Designing a nanobody against an archaeal phenylacetic acid degradation protein

Target sequence: MTEDTAFHPTFPGFGRMVGLRPVEYGDGECTVEVEVKEAHLNAGGVAHGGLHATLLDTALGGALLSLVRPEEWCATAEIVVSYIRPSTEGMTLTANGKVVKRGKSIAHMEGEIRDSEGRLIATAKGTWAIWKVD

Starting nanobody, numbered sequentially along the chain: QVQLVESGGGLVQAGGTLKLSCAASGSLSGITLFAWYRQAPGKQRELVASIKGGWFPKYADSVKGRFTISKDNAENTLYLRMNSLKPEDTAVYYCKAQDLRGRDGAAYWGQGTQVTVSS

Computed backbone of the complex, before any changes:
């Protein structure tokens, strides 16, 4: 009944290159997943912090895009990531982003990453700029 | 320069299905919005569905659950699958592409394709 509005199978561009998968989007929230692969690892054998940041940036941005008007666009102004637990190859990481407050030209966002067992992997707070295209 | 050409419109009975296509060509890098709009006689053009940032779909309340927007990136073709059509869906349907990153980003429109839903 609502499957047509639930998600598309892949992101384009950088999201596709990293392997991000959209899960759900709407009402000021967005869920994005990734499976940790060898290419995501740092020299220490765990997922590079850039993977978590990319996942969170996408989830937070998607949450805001679910609320903006058709003529509006938005972009990341700031994202602050706190890394709580390491991620290893084979883990599925799920990011949930949400709009905390949408102002006129600035939105405040928060989000988190959890693994398949519900353990907290990372958190984020962020600020997005919003503008209208005439 | 971006060119958009719509097709797939026509006459259909209420409850029917149509699939609209919008073939996009030209300089598509930088386009952040692909959308379908419609305009019935004597009414303002209204958003039907859009994809922002390559993935993020959005729908007008009047079409949620009945219409599906999608894009084939290999063919650069935007689609609108319209199920459970109603006489109120009768309109000229337009494809739009736009670069939303700047305040004066260029918007491109197709010529439109007529959809007529009879009771």
């Amino acid at each position: 009944m609502t499957e047509d509005t639930a998600f598309h199978p892949t992101f384009p561009g950088f999201g596709r290159m990293v392997g991000l998968r959209p899960v759900e989007y709407g009402d000021g929230e967005c869920t994005v997943e990734v499976e940790v692969k060898e290419a995501h690892l740092n020299a220490g054998g765990v997922a590079h912090g850039g993977l978590h940041a990319t996942l969170l940036d996408t989830a937070l941005g998607g949450a805001l895009l679910s609320l903006v008007r058709p003529e509006e666009w938005c972009a990341t102004a700031e994202i602050v990531v706190s890394y709580i637990r390491p991620s290893t190859e084979g883990m599925t990481l799920t990011a949930n982003g949400k709009v905390v407050k949408r102002g006129k030209s600035i939105a405040h966002m928060e989000g988190e990453i959890r693994d398949s067992e519900g353990r907290l992997i990372a958190t984020a707070k962020g600020t997005w700029a919003i503008w209208k295209v005439d | 320069q971006v060119q958009l050409v719509e097709s797939g419109g026509g006459l259909v009975q209420a409850g029917g299905t149509l699939k609209l296509s919008c073939a996009a060509s030209g300089s598509l890098s930088g386009i952040t919005l692909f959308a379908w709009y419609r305009q019935a006689p004597g009414k303002q053009r209204e958003l039907v569905a859009s994809i922002k940032g390559g993935w993020f779909p959005k729908y007008a309340d009047s079409v949620k659950g009945r219409f599906t927007i999608s894009k084939d990136n290999a063919e650069n073709t935007l689609y609108l699958r319209m199920n459970s059509l109603k006489p109120e869906d009768t309109a000229v349907y337009y494809c739009k592409a736009q670069d939303l990153r700047g305040r004066d980003g260029a918007a491109y429109w197709g010529q439109g394709t007529q959809v007529t839903v009879s009771s």

All structures and outcomes here were computed predictions, with nothing measured in a laboratory.

1. The first design put alanine in place of Tyr59, tyrosine in place of Leu100 and lysine in place of Arg103. It looked like a large step backward in predicted binding. In the parent, the starting nanobody, Leu100 in CDR3 had rested against target Trp73 and Val133, while Arg103 bonded backbone to backbone with target Asp134. Tyr59 had no consistent contact. The variant gave no reliable pose, leaving the cause unresolved.

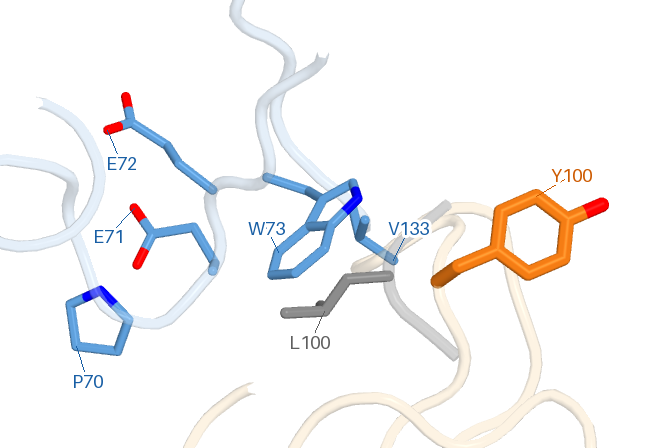
Tyrosine in place of Leu100, laid onto the parent's pose near target Trp73 and Val133, with the old side chain gray, the new one orange and target residues blue. Each close-up shows one of several predicted models, with close polar atoms joined by dashes; some don't hold up in repeat predictions, and the text doesn't count them.

2. With isoleucine in place of Lys52, serine in place of Arg101 and valine in place of Arg103, the modelled grip loosened sharply. Lys52, in CDR2, had hydrogen-bonded to the backbone of target Arg69, Pro70 and Glu72, which isoleucine's side chain cannot do. That may have mattered, but three edits came together and no dependable pose emerged.

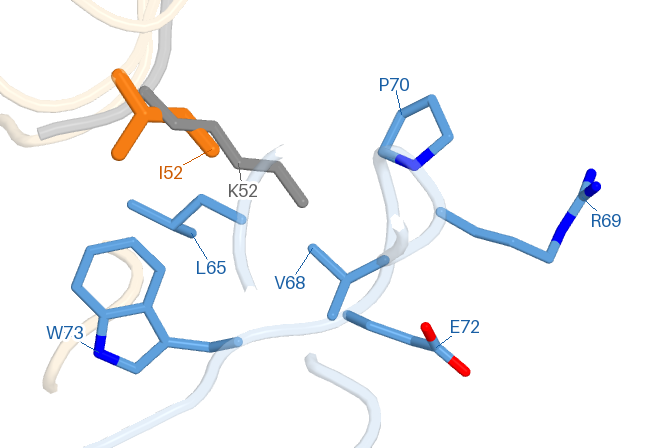
Isoleucine in place of Lys52, near target Arg69, Pro70 and Glu72.

3. Given isoleucine in place of Pro57, asparagine in place of Asp99 and tyrosine in place of Gly102, the binder likely ranked above the parent. Pro57 had leaned on target Tyr25. Ile57 met target Pro9 and hydrogen-bonded to Tyr25 through its backbone, perhaps using the amide hydrogen that proline lacks. The other edited positions only grazed the target, and a salt bridge from binder Arg81 to target Asp4 disappeared. All three edits were carried forward, their separate contributions unknown.

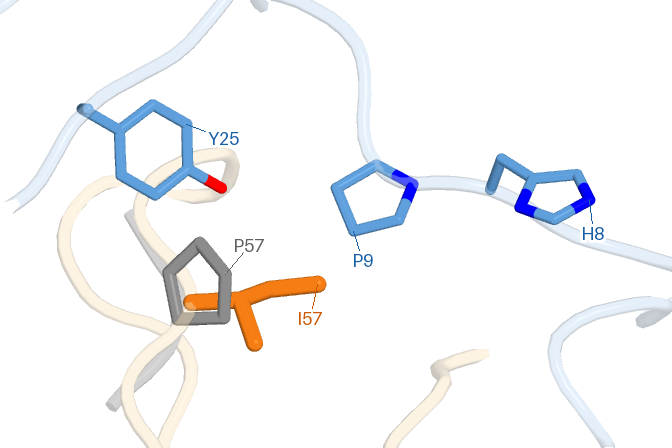
Isoleucine in place of Pro57, near target His8, Pro9 and Tyr25.

4. Alanine in place of Leu100, with threonine in place of Arg101, looked like a setback for predicted binding. Ala100 still touched target Trp73 and Val133 but no longer reached Glu71, and binder Leu47 and Lys52 each lost a contact with target Pro70. Position 101 was peripheral before and after, so the shorter side chain at 100 was a plausible cause.

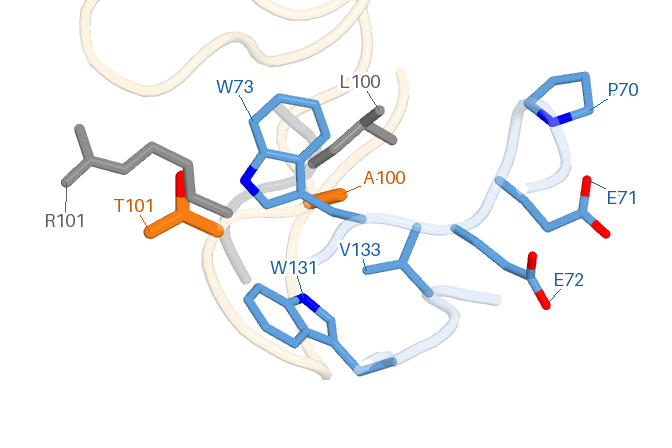
Alanine in place of Leu100 and threonine in place of Arg101, near target Glu71, Trp73, Trp131 and Val133.

5. Alanine in place of Gly53 and serine in place of Trp55 tightened the computed grip. Trp55 had covered a largely hydrophobic target patch including Phe11, Pro22 and Tyr25. In a shifted pose, Ser55 sat against target Phe7 and Phe11 and hydrogen-bonded to the backbone of His8 and Thr10. Binder Phe56 gained both target phenylalanines, and Ile57 paired with the backbone of target Ala6. Removing bulk may have let CDR2 settle along this stretch, although Ala53, with only slight contact, could have contributed. This design became the parent.

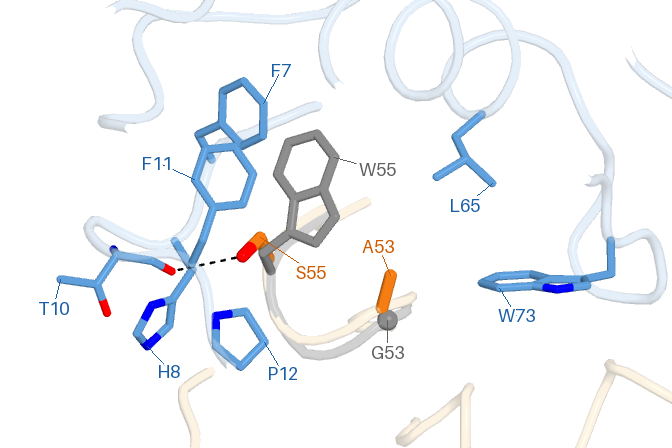
Alanine in place of Gly53 and serine in place of Trp55, near target Phe7, His8, Thr10, Phe11 and Trp73.

6. With tryptophan in place of Ser55 and aspartate in place of Tyr102, the binder was expected to rank far below the parent. Tryptophan returned to its old patch, while Phe56 lost target Phe7 and Phe11, and Ile57 lost its bond to target Ala6. Position 102 stayed marginal. This suggested that a large ring at 55 cost its neighbours more than it supplied.

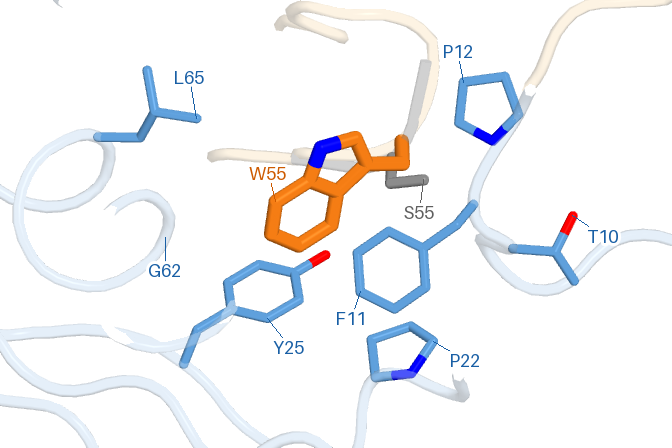
Tryptophan in place of Ser55, near target Phe11, Pro12, Pro22 and Tyr25.

7. Leucine in place of Lys52, on its own, looked like a major step backward in the prediction. No trustworthy pose remained. Leucine, like isoleucine earlier, offered hydrocarbon for packing but no amino group, so lysine's bonds to the backbone of the target's loop around Pro70 were probably essential.

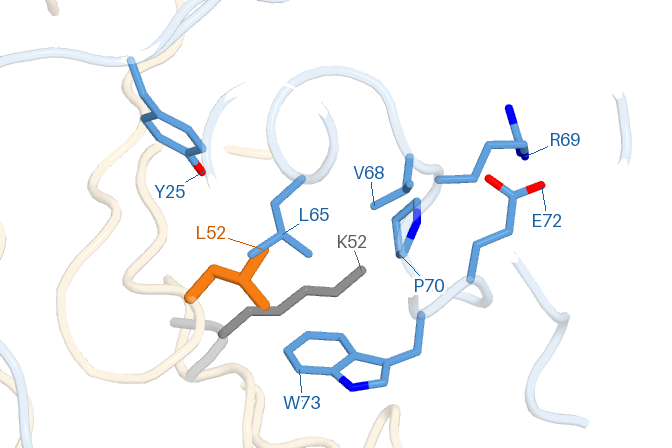
Leucine in place of Lys52, near target Arg69, Pro70, Glu72 and Trp73.

8. Glutamate in place of Lys58 and aspartate in place of Tyr102 loosened the predicted grip. Lys58 had hydrogen-bonded to the backbone of target Leu65, Ser66 and Val68, at the end of a helix, where exposed carbonyls tend to suit a positive charge. Glu58 merely brushed target Asp4, Thr5 and Tyr25. Contacts at 102 were unchanged, making the charge reversal the likelier explanation.

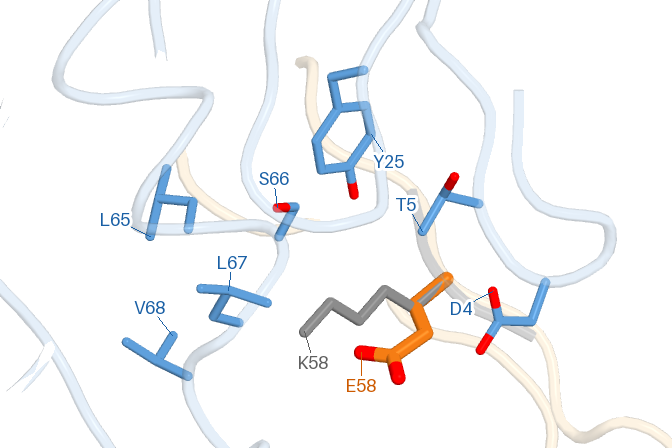
Glutamate in place of Lys58, near target Asp4, Leu65, Ser66 and Val68.

9. With phenylalanine in place of Thr32, methionine in place of Phe56 and leucine in place of Arg103, the binder likely ranked far beneath the parent. Thr32, in CDR1, had touched target Trp73, Phe56 had nestled among target Phe7, Phe11, Tyr25, Gly62 and Leu65, and Arg103 had lain against target Trp131. Without a credible new pose, these three sites could not be disentangled.

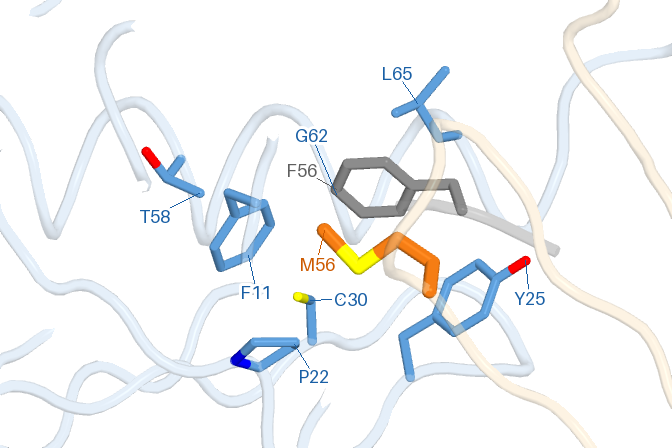
Methionine in place of Phe56, near target Phe11, Tyr25, Gly62 and Leu65.

10. Threonine in place of Ser55, valine in place of Ile57 and tyrosine in place of Lys58 looked like a severe setback for modelled binding. The pose moved. Thr55 kept its bond to target Thr10 but lost that to His8, Val57 gave up its backbone bonds, and Tyr58 found no lasting contact. The CDR2 hydrogen-bond network had largely unravelled, though no single edit could be blamed.

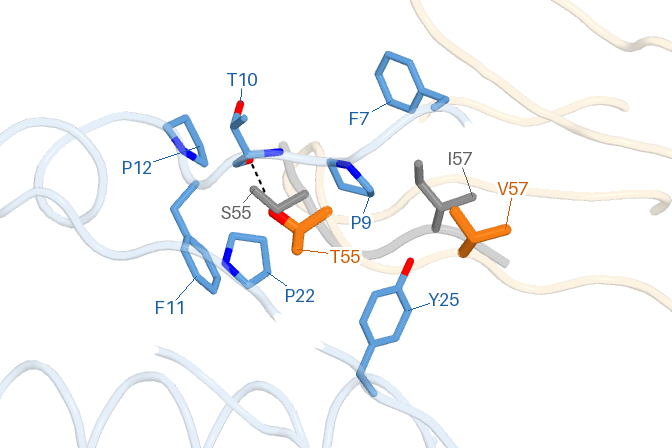
Threonine in place of Ser55 and valine in place of Ile57, near target Pro9, Thr10, Phe11 and Tyr25.

11. With valine in place of Leu100 and isoleucine in place of Gly105, the computed grip slackened greatly. Val100 retained target Trp73 but lost Val133 and the bond to Trp131. Ile105 now pressed against those two residues, while binder Arg103 lost target Trp131 and Asp134. The new packing may have displaced more useful CDR3 contacts.

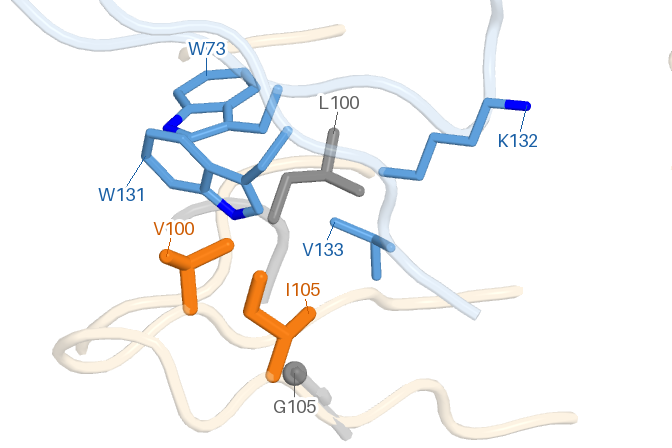
Valine in place of Leu100 and isoleucine in place of Gly105, with the parent laid onto the new pose, near target Trp73, Trp131 and Val133.

12. With lysine in place of Phe56 as its only edit, the binder was predicted to rank far below the parent. It could not be placed with confidence. The phenyl ring had occupied an aromatic, hydrophobic target pocket, where a flexible, charged side chain would presumably fit poorly and be costly to bury.

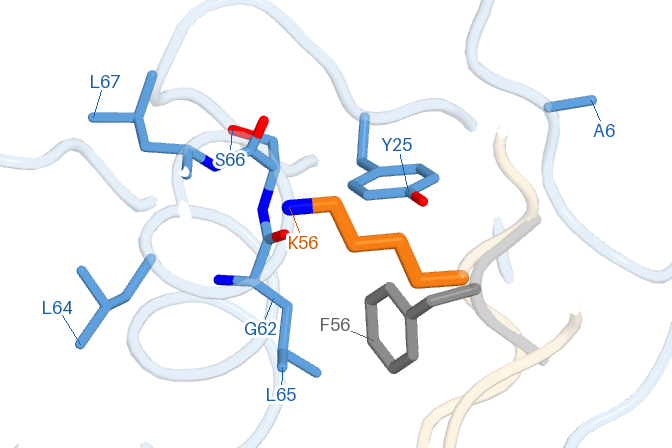
Lysine in place of Phe56, laid onto the parent's pose near target Tyr25, Gly62 and Leu65.

13. Leucine in place of Phe56, with glutamate in place of Lys58, looked like a large step back in predicted affinity. Again there was no reliable pose. Glu58 had accompanied a milder loss in design 8, hinting that hydrophobicity alone could not replace the ring at 56, although leucine was never tried alone.

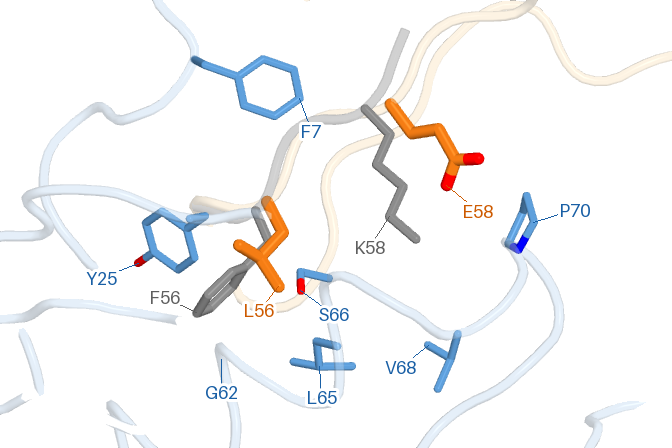
Leucine in place of Phe56 and glutamate in place of Lys58, near target Phe7, Tyr25, Leu65 and Val68.

14. Asparagine in place of Asp104 neither tightened nor loosened the modelled grip appreciably. Neither side chain made steady contact with the target, so the charge there apparently mattered little. The parent was kept.

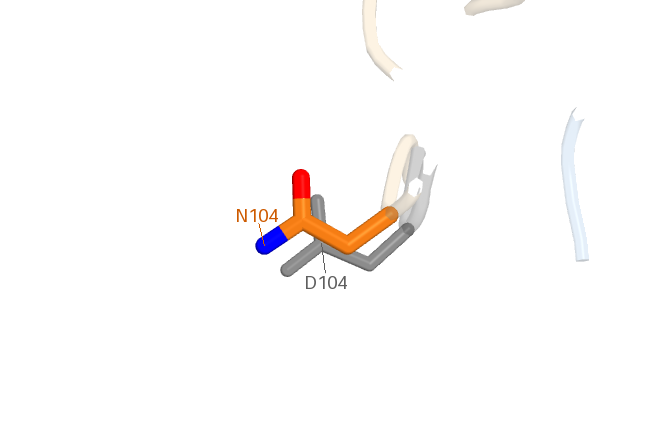
Asparagine in place of Asp104, with no target residue close enough to draw.

15. With alanine in place of Gly105, the binder likely ranked alongside the parent. Both residues only skimmed target Val133, and the extra methyl group seemed tolerated without adding anything. The edit was not carried forward.

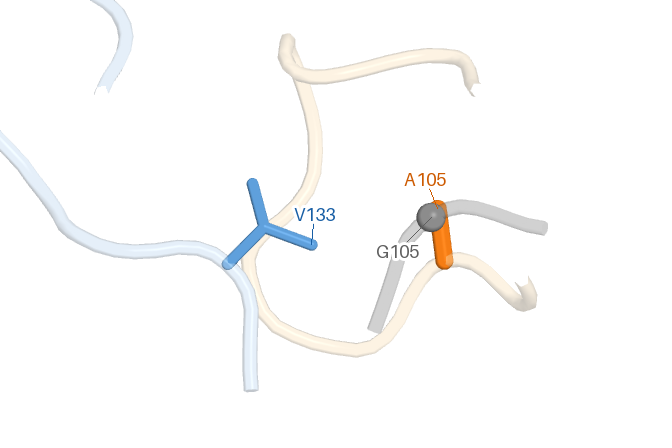
Alanine in place of Gly105, near target Val133.

16. Methionine in place of Leu100 looked like an improvement in predicted binding. Met100 preserved leucine's contacts with target Trp73 and Val133 and its backbone bond to Trp131, and also reached Glu71 and Glu72. Its longer, unbranched side chain probably followed this surface better, outweighing the packing lost between binder Lys52 and target Pro70. The edit was kept.

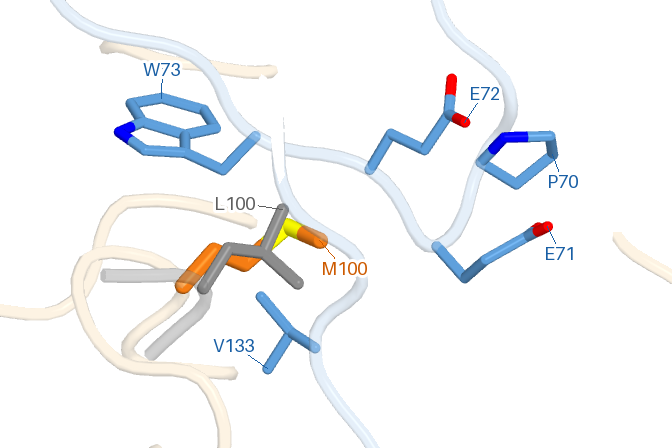
Methionine in place of Leu100, near target Glu71, Glu72, Trp73 and Val133.

Design 16 was the best overall, with a confidently modelled interface and far better predicted binding than the start. It carried Ala53, Ser55, Ile57, Asn99, Met100 and Tyr102.

Final sequence: QVQLVESGGGLVQAGGTLKLSCAASGSLSGITLFAWYRQAPGKQRELVASIKAGSFIKYADSVKGRFTISKDNAENTLYLRMNSLKPEDTAVYYCKAQNMRYRDGAAYWGQGTQVTVSS

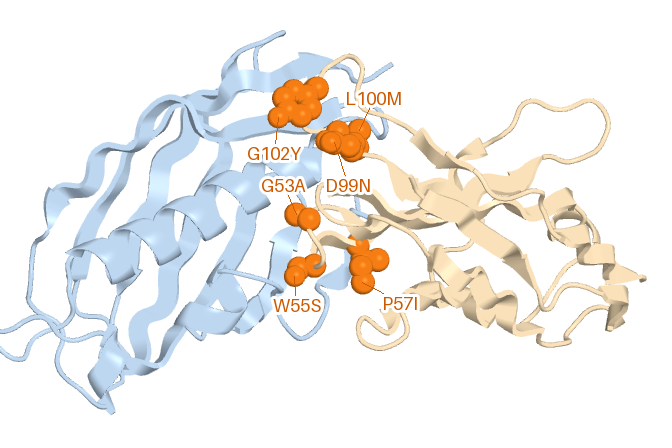
The final complex, with the target pale blue, the binder pale orange and side chains differing from the start as orange spheres.

The predictions favored an interface carried mainly by the binder's CDR2. Single edits supported Lys52, donating hydrogen bonds to the target backbone around Pro70, and Phe56, filling the pocket lined by target Phe7, Phe11, Tyr25 and Leu65. Combined edits pointed to a small serine at 55, isoleucine at 57 with its backbone available for bonding, and lysine at 58 facing the end of the target helix. In CDR3, the predictions preferred long, flexible methionine at 100 against target Trp73 and Val133, and tolerated modest changes at 104 and 105. They argued against hydrocarbon side chains at 52 and a positive charge at 56 and, less directly, against bulk at 55 or 105, an acid at 58 and short side chains at 100.